The target is the serine/threonine-protein kinase RsbW from Pseudonocardia, or possibly one domain of it, with the sequence: MFEQTGSPPGPPGPRDGTMPGTAWGIRVPGEAWTVGLVRGALRVWLGTVGWADGHTDDIVTATVEALIHALQHAHPTRIEGGPLWLEAGVVASPGSRHVEIALRPGGATSADELPAPVRDLTAAVDVHPTDGPAWDSHVLLRSHPNP

The starting design is a 94-residue minibinder with the sequence: MSKEEKKKKIKGLKKLIKKIRKVLKSDPEEFPHYAKKAMISYAKVDYGPESGSPSPDQVDRILQSMSEDMRRKYFKELLKDVKKELKKLEKELK

The predicted pose of the binder on its target:
């Protein structure tokens, strides 16, 4: 059973090194009212995986800014906003952990096109173009590490 | 935001708080019904009537992306955020 016939491939997930049981994802319509709902769900997920309060606001703000950008620039010719996928996971390294967030479509061709908070509040931002239209890109955010 | 718009949002936020409290007090059988009403109300207050509103099916998909534990925590955190916004707007009207 296909997820939806004709749907674009999902975003590149935070798969390599993802700690078991931390993967989370949400698929939403491309509508402005989803921003607050995604923000809230992400905050709860970060709490569930034990992410430190001091770093929660940064990755949440960066993700919300990327989401708003995607809402404004993805699916520019659709009558209704197309779906957006957000996936998250925790990646372990020796002595630390970080959060990876993947958003598709990203609405951007490079990290420089994203709002400054996306880059300023994360350790890394990658934008992966596709063979499709420029707005159908994958945006990957990596949080600053926590112990 | 105009003074009149702030007054309307304050009224909406007060009603939303009551709906979220109802969600948090509901039993598991009633929870989906009240949760959908609260999420629809939140979307209208946060983005205004012209931004459109979610359908019940769209809200169901969003809720299903969260575990049951996440759902209740979501509404607890939402209540905190809505109270903060209400306090901010009331202060701005003084």
């Amino acid at each position: 059973m296909f997820e939806q016939t004709g749907s674009p491939p999902g975003p590149p997930g935070p798969r390599d090194g993802t700690m078991p049981g931390t993967a989370w994802g949400i698929r939403v319509p491309g509508e402005a009212w989803t921003v607050g709902l995604v923000r809230g769900a992400l905050r709860v997920w970060l709490g569930t995986v034990g992410w430190a309060d001091g770093h929660t606001d940064d990755i949440v703000t960066a993700t919300v800014e990327a989401l708003i950008h995607a809402l404004q620039h993805a699916h520019p010719t659709r009558i209704e906003g197309g779906p957006l996928w957000l996936e998250a996971g925790v990646v372990a390294s020796p002595g630390s952990r970080h959060v990876e967030i993947a958003l598709r479509p990203g609405g951007a061709t490079s990290a420089d096109e994203l709002p400054a908070p996306v880059r300023d509040l994360t350790a890394a931002v990658d934008v992966h173009p596709t063979d499709g239209p420029a707005w159908d890109s994958h945006v990957l955010l990596r949080s600053h590490p926590n112990p | 935001m105009s003074k009149e718009e702030k007054k309307k949002k304050i009224k909406g936020l007060k009603k939303l708080i009551k709906k979220i409290r109802k969600v948090l007090k509901s039993d598991p059988e009633e929870f989906p019904h009240y949760a959908k009403k609260a999420m629809i109300s939140y979307a209208k207050v946060d983005y205004g009537p012209e931004s459109g509103s979610p359908s019940p099916d769209q809200v169901d998909r969003i809720l299903q992306s969260m575990s049951e534990d996440m759902r209740r925590k979501y509404f607890k955190e939402l209540l905190k955020d809505v109270k903060k916004e209400l306090k901010k707007l009331e202060k701005e009207l003084k």

The site is a largely nonpolar face of the target, formed by a helix that runs from about A32 to W45 and a neighbouring strand that carries W24, I26, R27, V28 and P29. At one end, the target's W33 is surrounded by binder residues A43, Y47, P54, Q58 and I62. In the middle, binder M39, Y42 and Y74 meet the target's L37, and at the far end binder M70 rests against target W24, V44 and W45. None of these binders has been made or assayed, so every structure and binding effect here is a prediction. Each design is built from, and compared with, the best one so far, called the parent, and all replacements are in the binder.

The first design is Q58K+M66I. In the parent, Q58 in helix 3 lies against target P29 and W33, and M66, in the following loop, touches target A41. The pair is predicted to bind more weakly. No reliable binding arrangement emerges, so the new contacts are unknown. A β-branched isoleucine may suit the loop less well than a flexible methionine, but the lysine could equally be responsible.

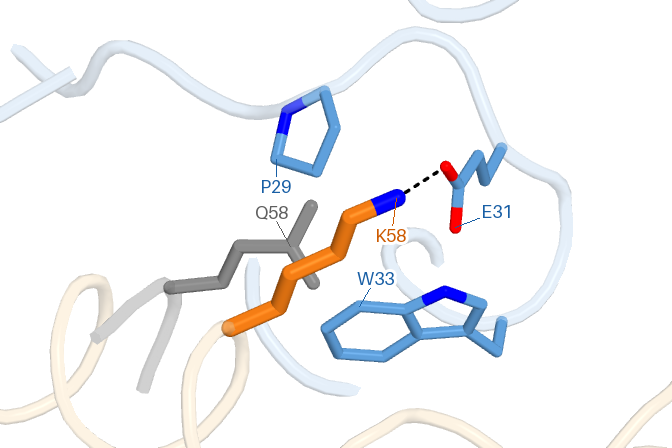
Q58K is shown with target P29, E31 and W33; in the close-ups the old side chain is gray, the new one orange and the target's residues blue. Each close-up shows one of several predicted models, with close polar atoms joined by dashes; a bond that most other predictions lack is treated as absent in the text.

A43G+K94A alters an alanine in helix 2 that touches target W33, along with the C-terminal lysine, which has no stable contact with the target. The predicted effect is negative, and again the binder cannot be placed with confidence. Glycine removes a methyl group from beside the tryptophan and tends to loosen a helix, making A43G the likelier cause, although it is not examined alone.

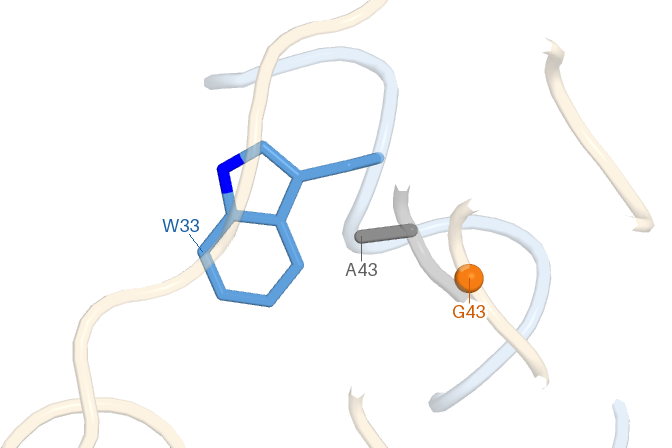
A43G is shown beside target W33.

In Y47R+Q58E, the replaced residues are the helix 2 tyrosine that covers target A32 and W33 and the glutamine against target P29 and W33. This design is predicted to bind more tightly and becomes the parent. Binder R47 still lies on W33 but gives up A32, while E58 keeps the glutamine's contacts and comes near the like-charged target E31. These contacts offer no clear explanation for the gain, and neither replacement can be credited separately.

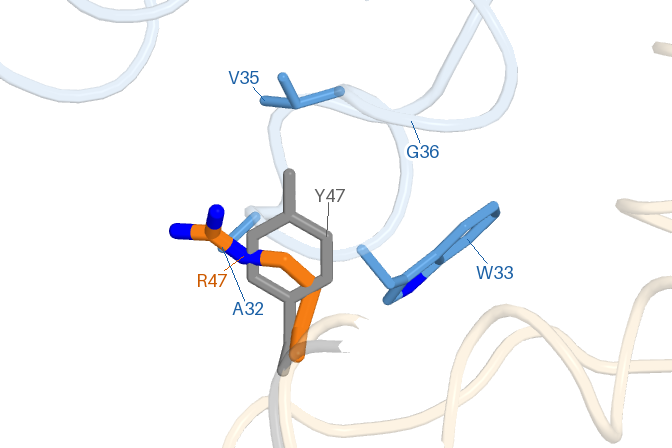
Y47R is shown with target A32, W33, V35 and G36.

R61D+S65V changes the part of helix 3 facing the target's strand. Binder R61 sits near another positive charge, target R27, and S65 touches target I26 and makes a backbone hydrogen bond with target W24. The design is predicted to bind more weakly. D61 finds no lasting partner, and V65 keeps I26 but loses the hydrogen bond. Binder I62 also comes away from target I26 and V28, and binder R47 from target W33. Any benefit from relieving the charge repulsion seems to be outweighed by a poorer fit along the strand.

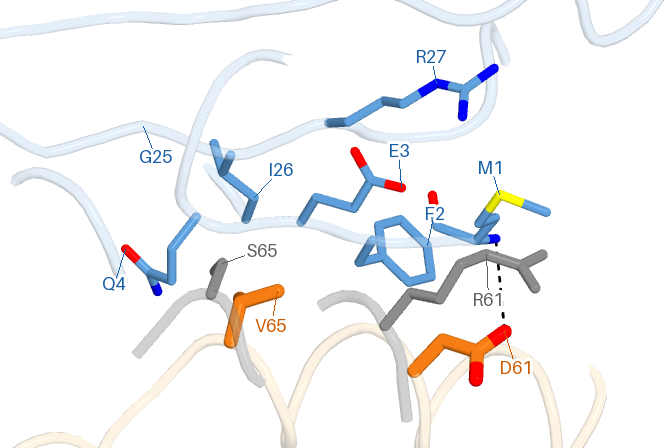
R61D+S65V is shown with target M1 to Q4 and G25 to R27.

The single replacement E77S shortens a helix 4 residue that only grazes target V44. Predicted binding is essentially unchanged, and the parent is retained. The serine brushes target R43 and V44, while contacts lapse between binder I62, S65 and M66 and target I26, W24 and A41, respectively. In this parent, the glutamate appears to contribute little.

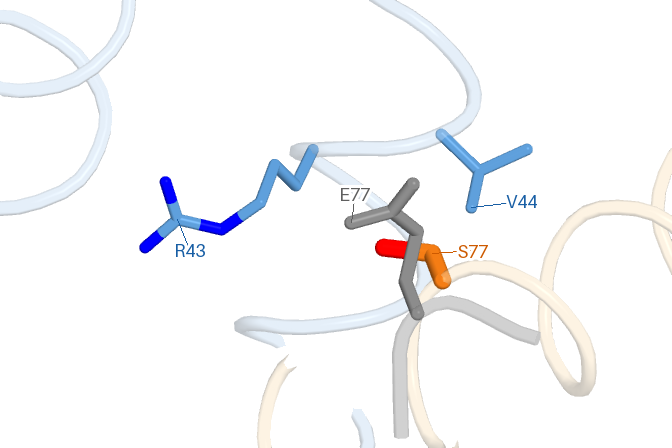
E77S is shown with target R43 and V44.

Y74K replaces the helix 4 tyrosine that lies over target G40, A41 and V44. The predicted effect is strongly negative, and no dependable model of the complex results. Glycine and alanine leave a shallow, nonpolar patch on the target helix, and a lysine there would probably have to bury its charge without a partner.

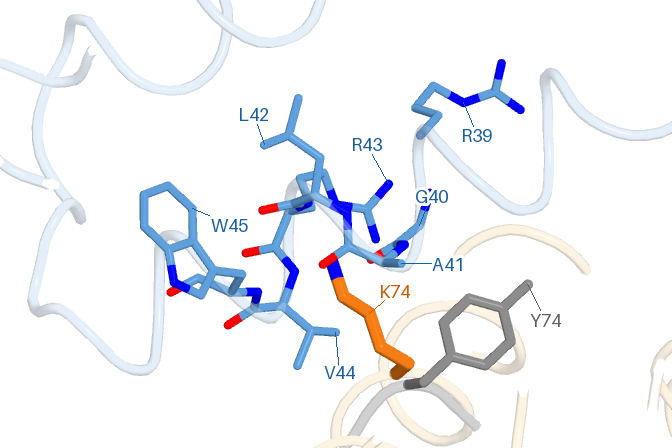
Y74K, laid onto the parent's pose, is shown with target residues R39 to W45.

Y74L puts leucine in place of the same tyrosine over target G40, A41 and V44. This design is predicted to bind much more tightly and is adopted as the parent. L74 covers G40 and A41 and touches target L37 in place of V44. The surrounding interface adjusts: binder L78 reaches L37, D46 reaches target W33, Y42 moves from target G36 and L37 to W33, and E58 leaves W33. Taken with the lysine result, this suggests that the patch favors a compact hydrophobic side chain, which may let the two helices settle together better than the bulky ring does.

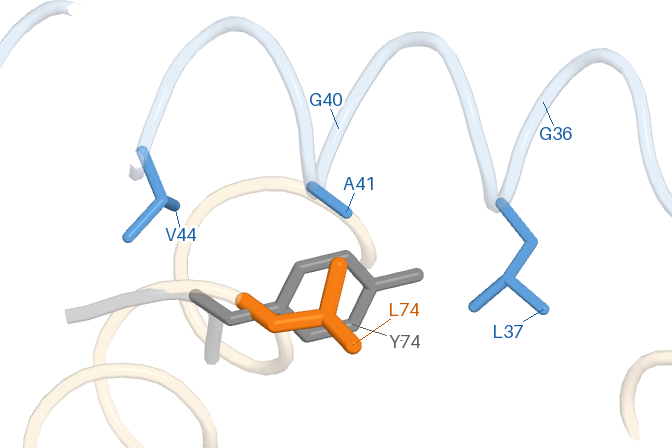
Y74L is shown with target G36, L37, G40, A41 and V44.

D46E+R47M alters adjacent helix 2 residues that both touch target W33; in the current parent, R47 also forms a salt bridge with target E31. The predicted effect is neutral, and the pair is not kept. E46 and M47 both remain on the tryptophan, and the methionine lies against E31 without the charge pairing. The salt bridge thus seems dispensable, at least in this combination, while W33 stays covered.

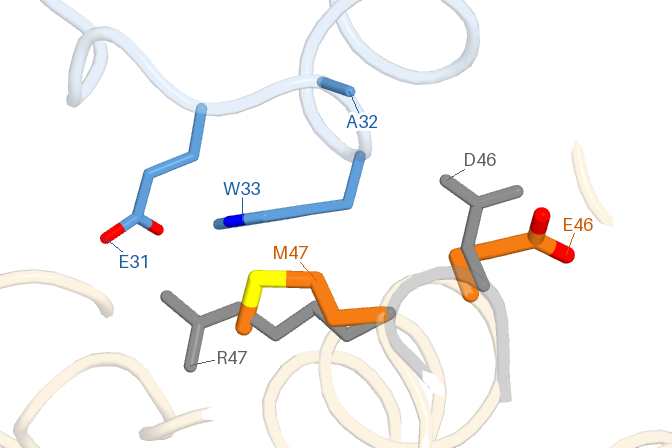
D46E+R47M is shown with target E31, A32 and W33.

K73E+L78Q changes two helix 4 residues, the lysine resting on target V44 and the leucine resting on target L37. It is predicted to bind more weakly. E73 maintains the V44 contact, but Q78 hardly reaches L37. Binder R61 gains a hydrogen bond to the backbone of target R27 and binder E77 meets target R43, whereas binder Y42, E58 and S65 lose their links to target W33, P29 and W24. The loss of leucine-to-leucine packing is a plausible cause, though the charge reversal may also contribute.

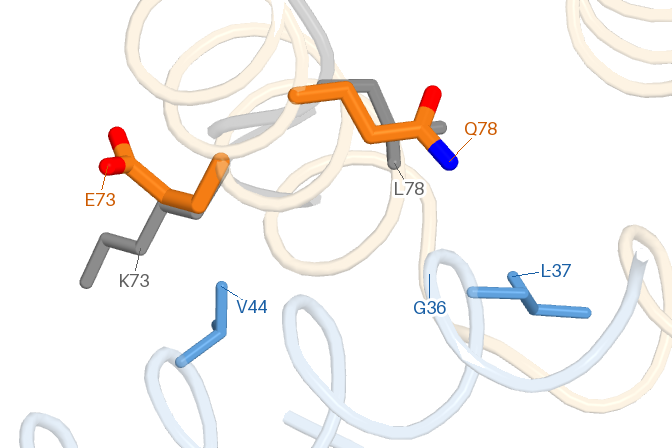
K73E+L78Q is shown with target G36, L37 and V44.

E50I replaces a loop glutamate that makes no persistent contact with the target. Predicted binding stays about the same, and the parent stands. The isoleucine is no more engaged than the glutamate, and a salt bridge elsewhere, between binder E77 and target R43, disappears. A hydrophobic side chain presumably offers little when it has no surface to bury against.

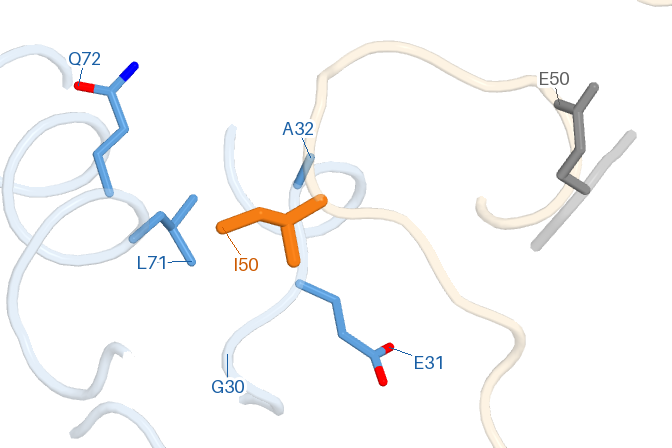
E50I, with the parent laid onto the new pose, is shown with target G30, E31, A32, L71 and Q72.

L78N, made on its own, replaces the leucine that packs against target L37. The design is predicted to bind much more weakly. The asparagine instead forms a hydrogen bond to the backbone of target G36, and the binder shifts on the target. Binder M70 gains target A41 and binder E77 gains target R43, but binder Y42 and D46 leave target W33 and the hydrogen bond between binder S65 and target W24 is lost. Both amides tried at position 78 lose their hold on L37, suggesting that this nonpolar contact helps position the binder and that a hydrogen bond is a poor substitute.

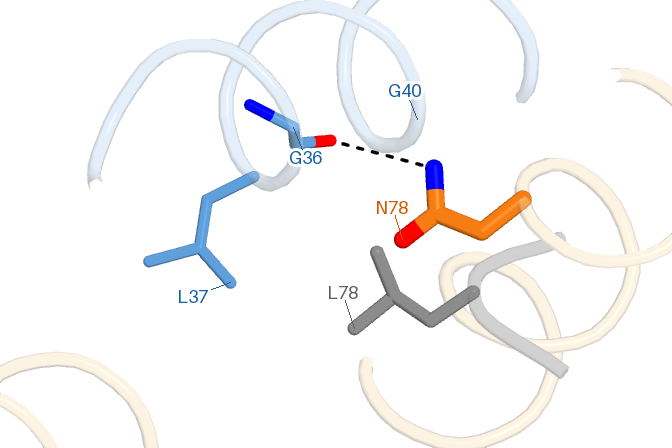
L78N is shown with target G36, L37 and G40.

A43S+I62Y replaces the alanine beside target W33 and the helix 3 isoleucine that now sits against target V28 and L37. The predicted effect is large and negative, with no trustworthy placement of the binder. Tyrosine may be too big for the space between the target's strand and helix, and serine brings a hydroxyl into a nonpolar contact; either could account for the result.

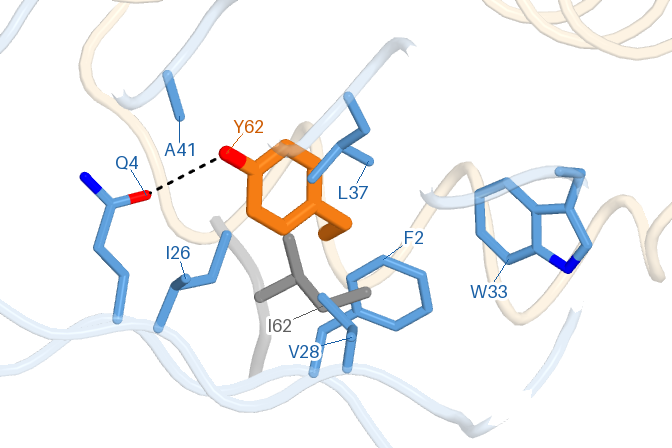
I62Y is shown with target F2, Q4, I26, V28, W33, L37 and A41.

R47Y+M70F returns tyrosine to position 47, where arginine pairs with target E31 and touches target W33, and replaces the helix 4 methionine lying against target W24, V44 and W45. The design is predicted to bind more tightly and becomes the new parent. Y47 packs against target A32 and W33 and hydrogen-bonds to the A32 backbone. F70 keeps all of the methionine's partners and adds target A41. Elsewhere, binder R61 bonds to the backbone of target R27 and binder E77 meets target R43, while binder Y42 and D46 leave W33 and binder E58 leaves target P29. A phenyl ring is well suited to a hollow bordered by two tryptophans, but the gain could come from either replacement or both.

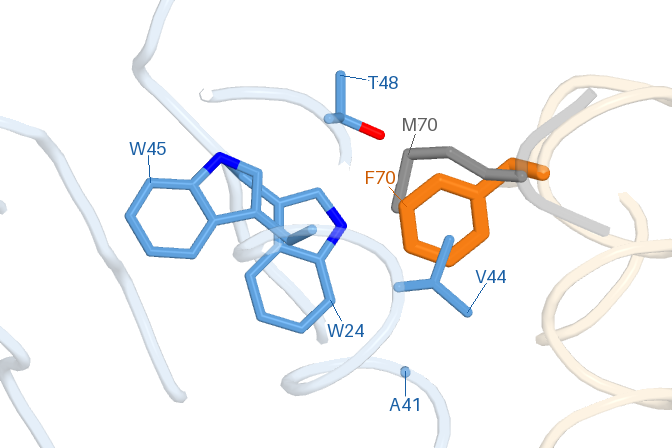
M70F is shown with target W24, A41, V44, W45 and T48.

P54E+R61L removes the loop proline that touches target W33 and the arginine that, despite their like charges, lies along target R27 and bonds to its backbone. This pair is predicted to bind more weakly. E54 contacts target P29 instead of W33 and approaches the negative charge of target E31, and L61 has no stable partner, although binder Y42 regains W33. Charge repulsion, loss of the rigid proline and loss of the hydrogen bond are all possible causes.

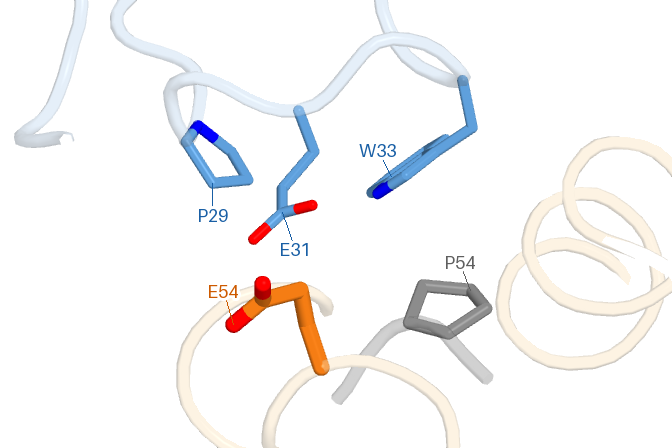
P54E is shown with target P29, E31 and W33.

P54S+I62N puts polar residues in place of the proline on target W33 and the isoleucine on target V28 and L37. The predicted effect is strongly negative. Both residues keep their neighbours, and S54 adds a backbone hydrogen bond with target E31. Binder M39, Y42 and Y47 also gain contacts with target G36, R39 and V35, respectively. However, binder R61 loses its bond to target R27, binder F70 leaves target W45, and a salt bridge between binder D81 and target R39 breaks. Burying an amide between two aliphatic side chains is probably costly even when the contacts persist, though the serine may share responsibility.

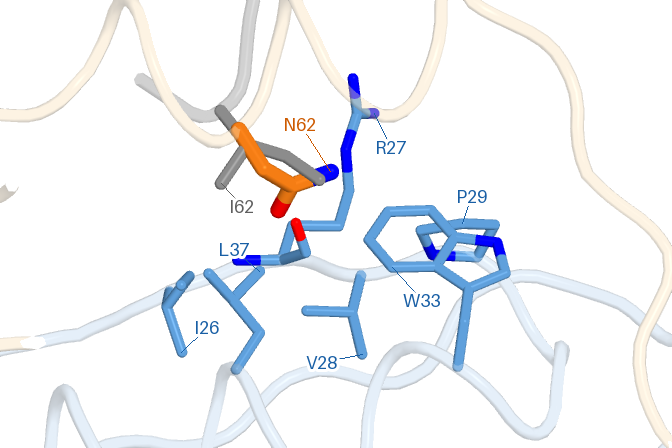
I62N is shown with target I26 to P29, W33 and L37.

The best design overall is the one produced by R47Y+M70F, with the sequence: MSKEEKKKKIKGLKKLIKKIRKVLKSDPEEFPHYAKKAMISYAKVDYGPESGSPSPDEVDRILQSMSEDFRRKLFKELLKDVKKELKKLEKELK

It differs from the start by Q58E+M70F+Y74L, since position 47 has returned to tyrosine. It is predicted to bind much more tightly than the starting design, and its interface is modelled with confidence.

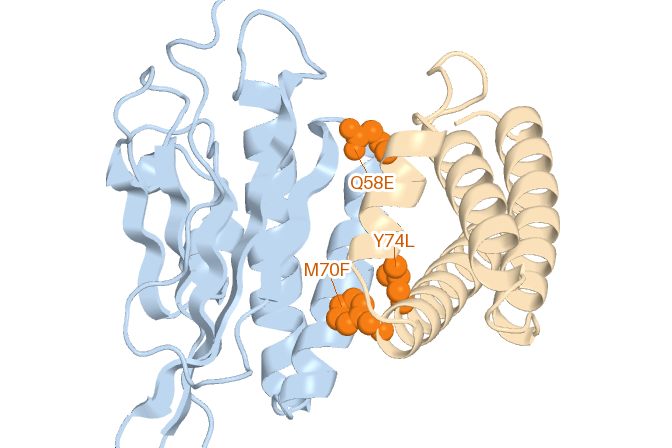
The final complex is shown with the target in pale blue, the binder in pale orange and the side chains that differ from the start as orange spheres.

The predictions favor a binder that covers the target's helix and adjoining strand with well-sized nonpolar side chains. The clearest preferences come from single replacements: leucine at binder position 74, over target G40 and A41, rather than tyrosine or lysine, and leucine rather than asparagine at position 78, near target L37. Paired replacements give less certain support for phenylalanine at 70 among target W24, V44 and W45, for isoleucine at 62 against target V28 and L37, and for A43 and P54 around target W33. Binder position 47 accepts tyrosine, arginine or methionine, each of which covers that tryptophan. At the rim, binder R61 appears worth keeping beside target R27, whereas positions 50 and 77 tolerate the replacements tried. The changes the predictions most disfavor are those that put charged or polar groups into the nonpolar centre of the interface, even when they bring a new hydrogen bond.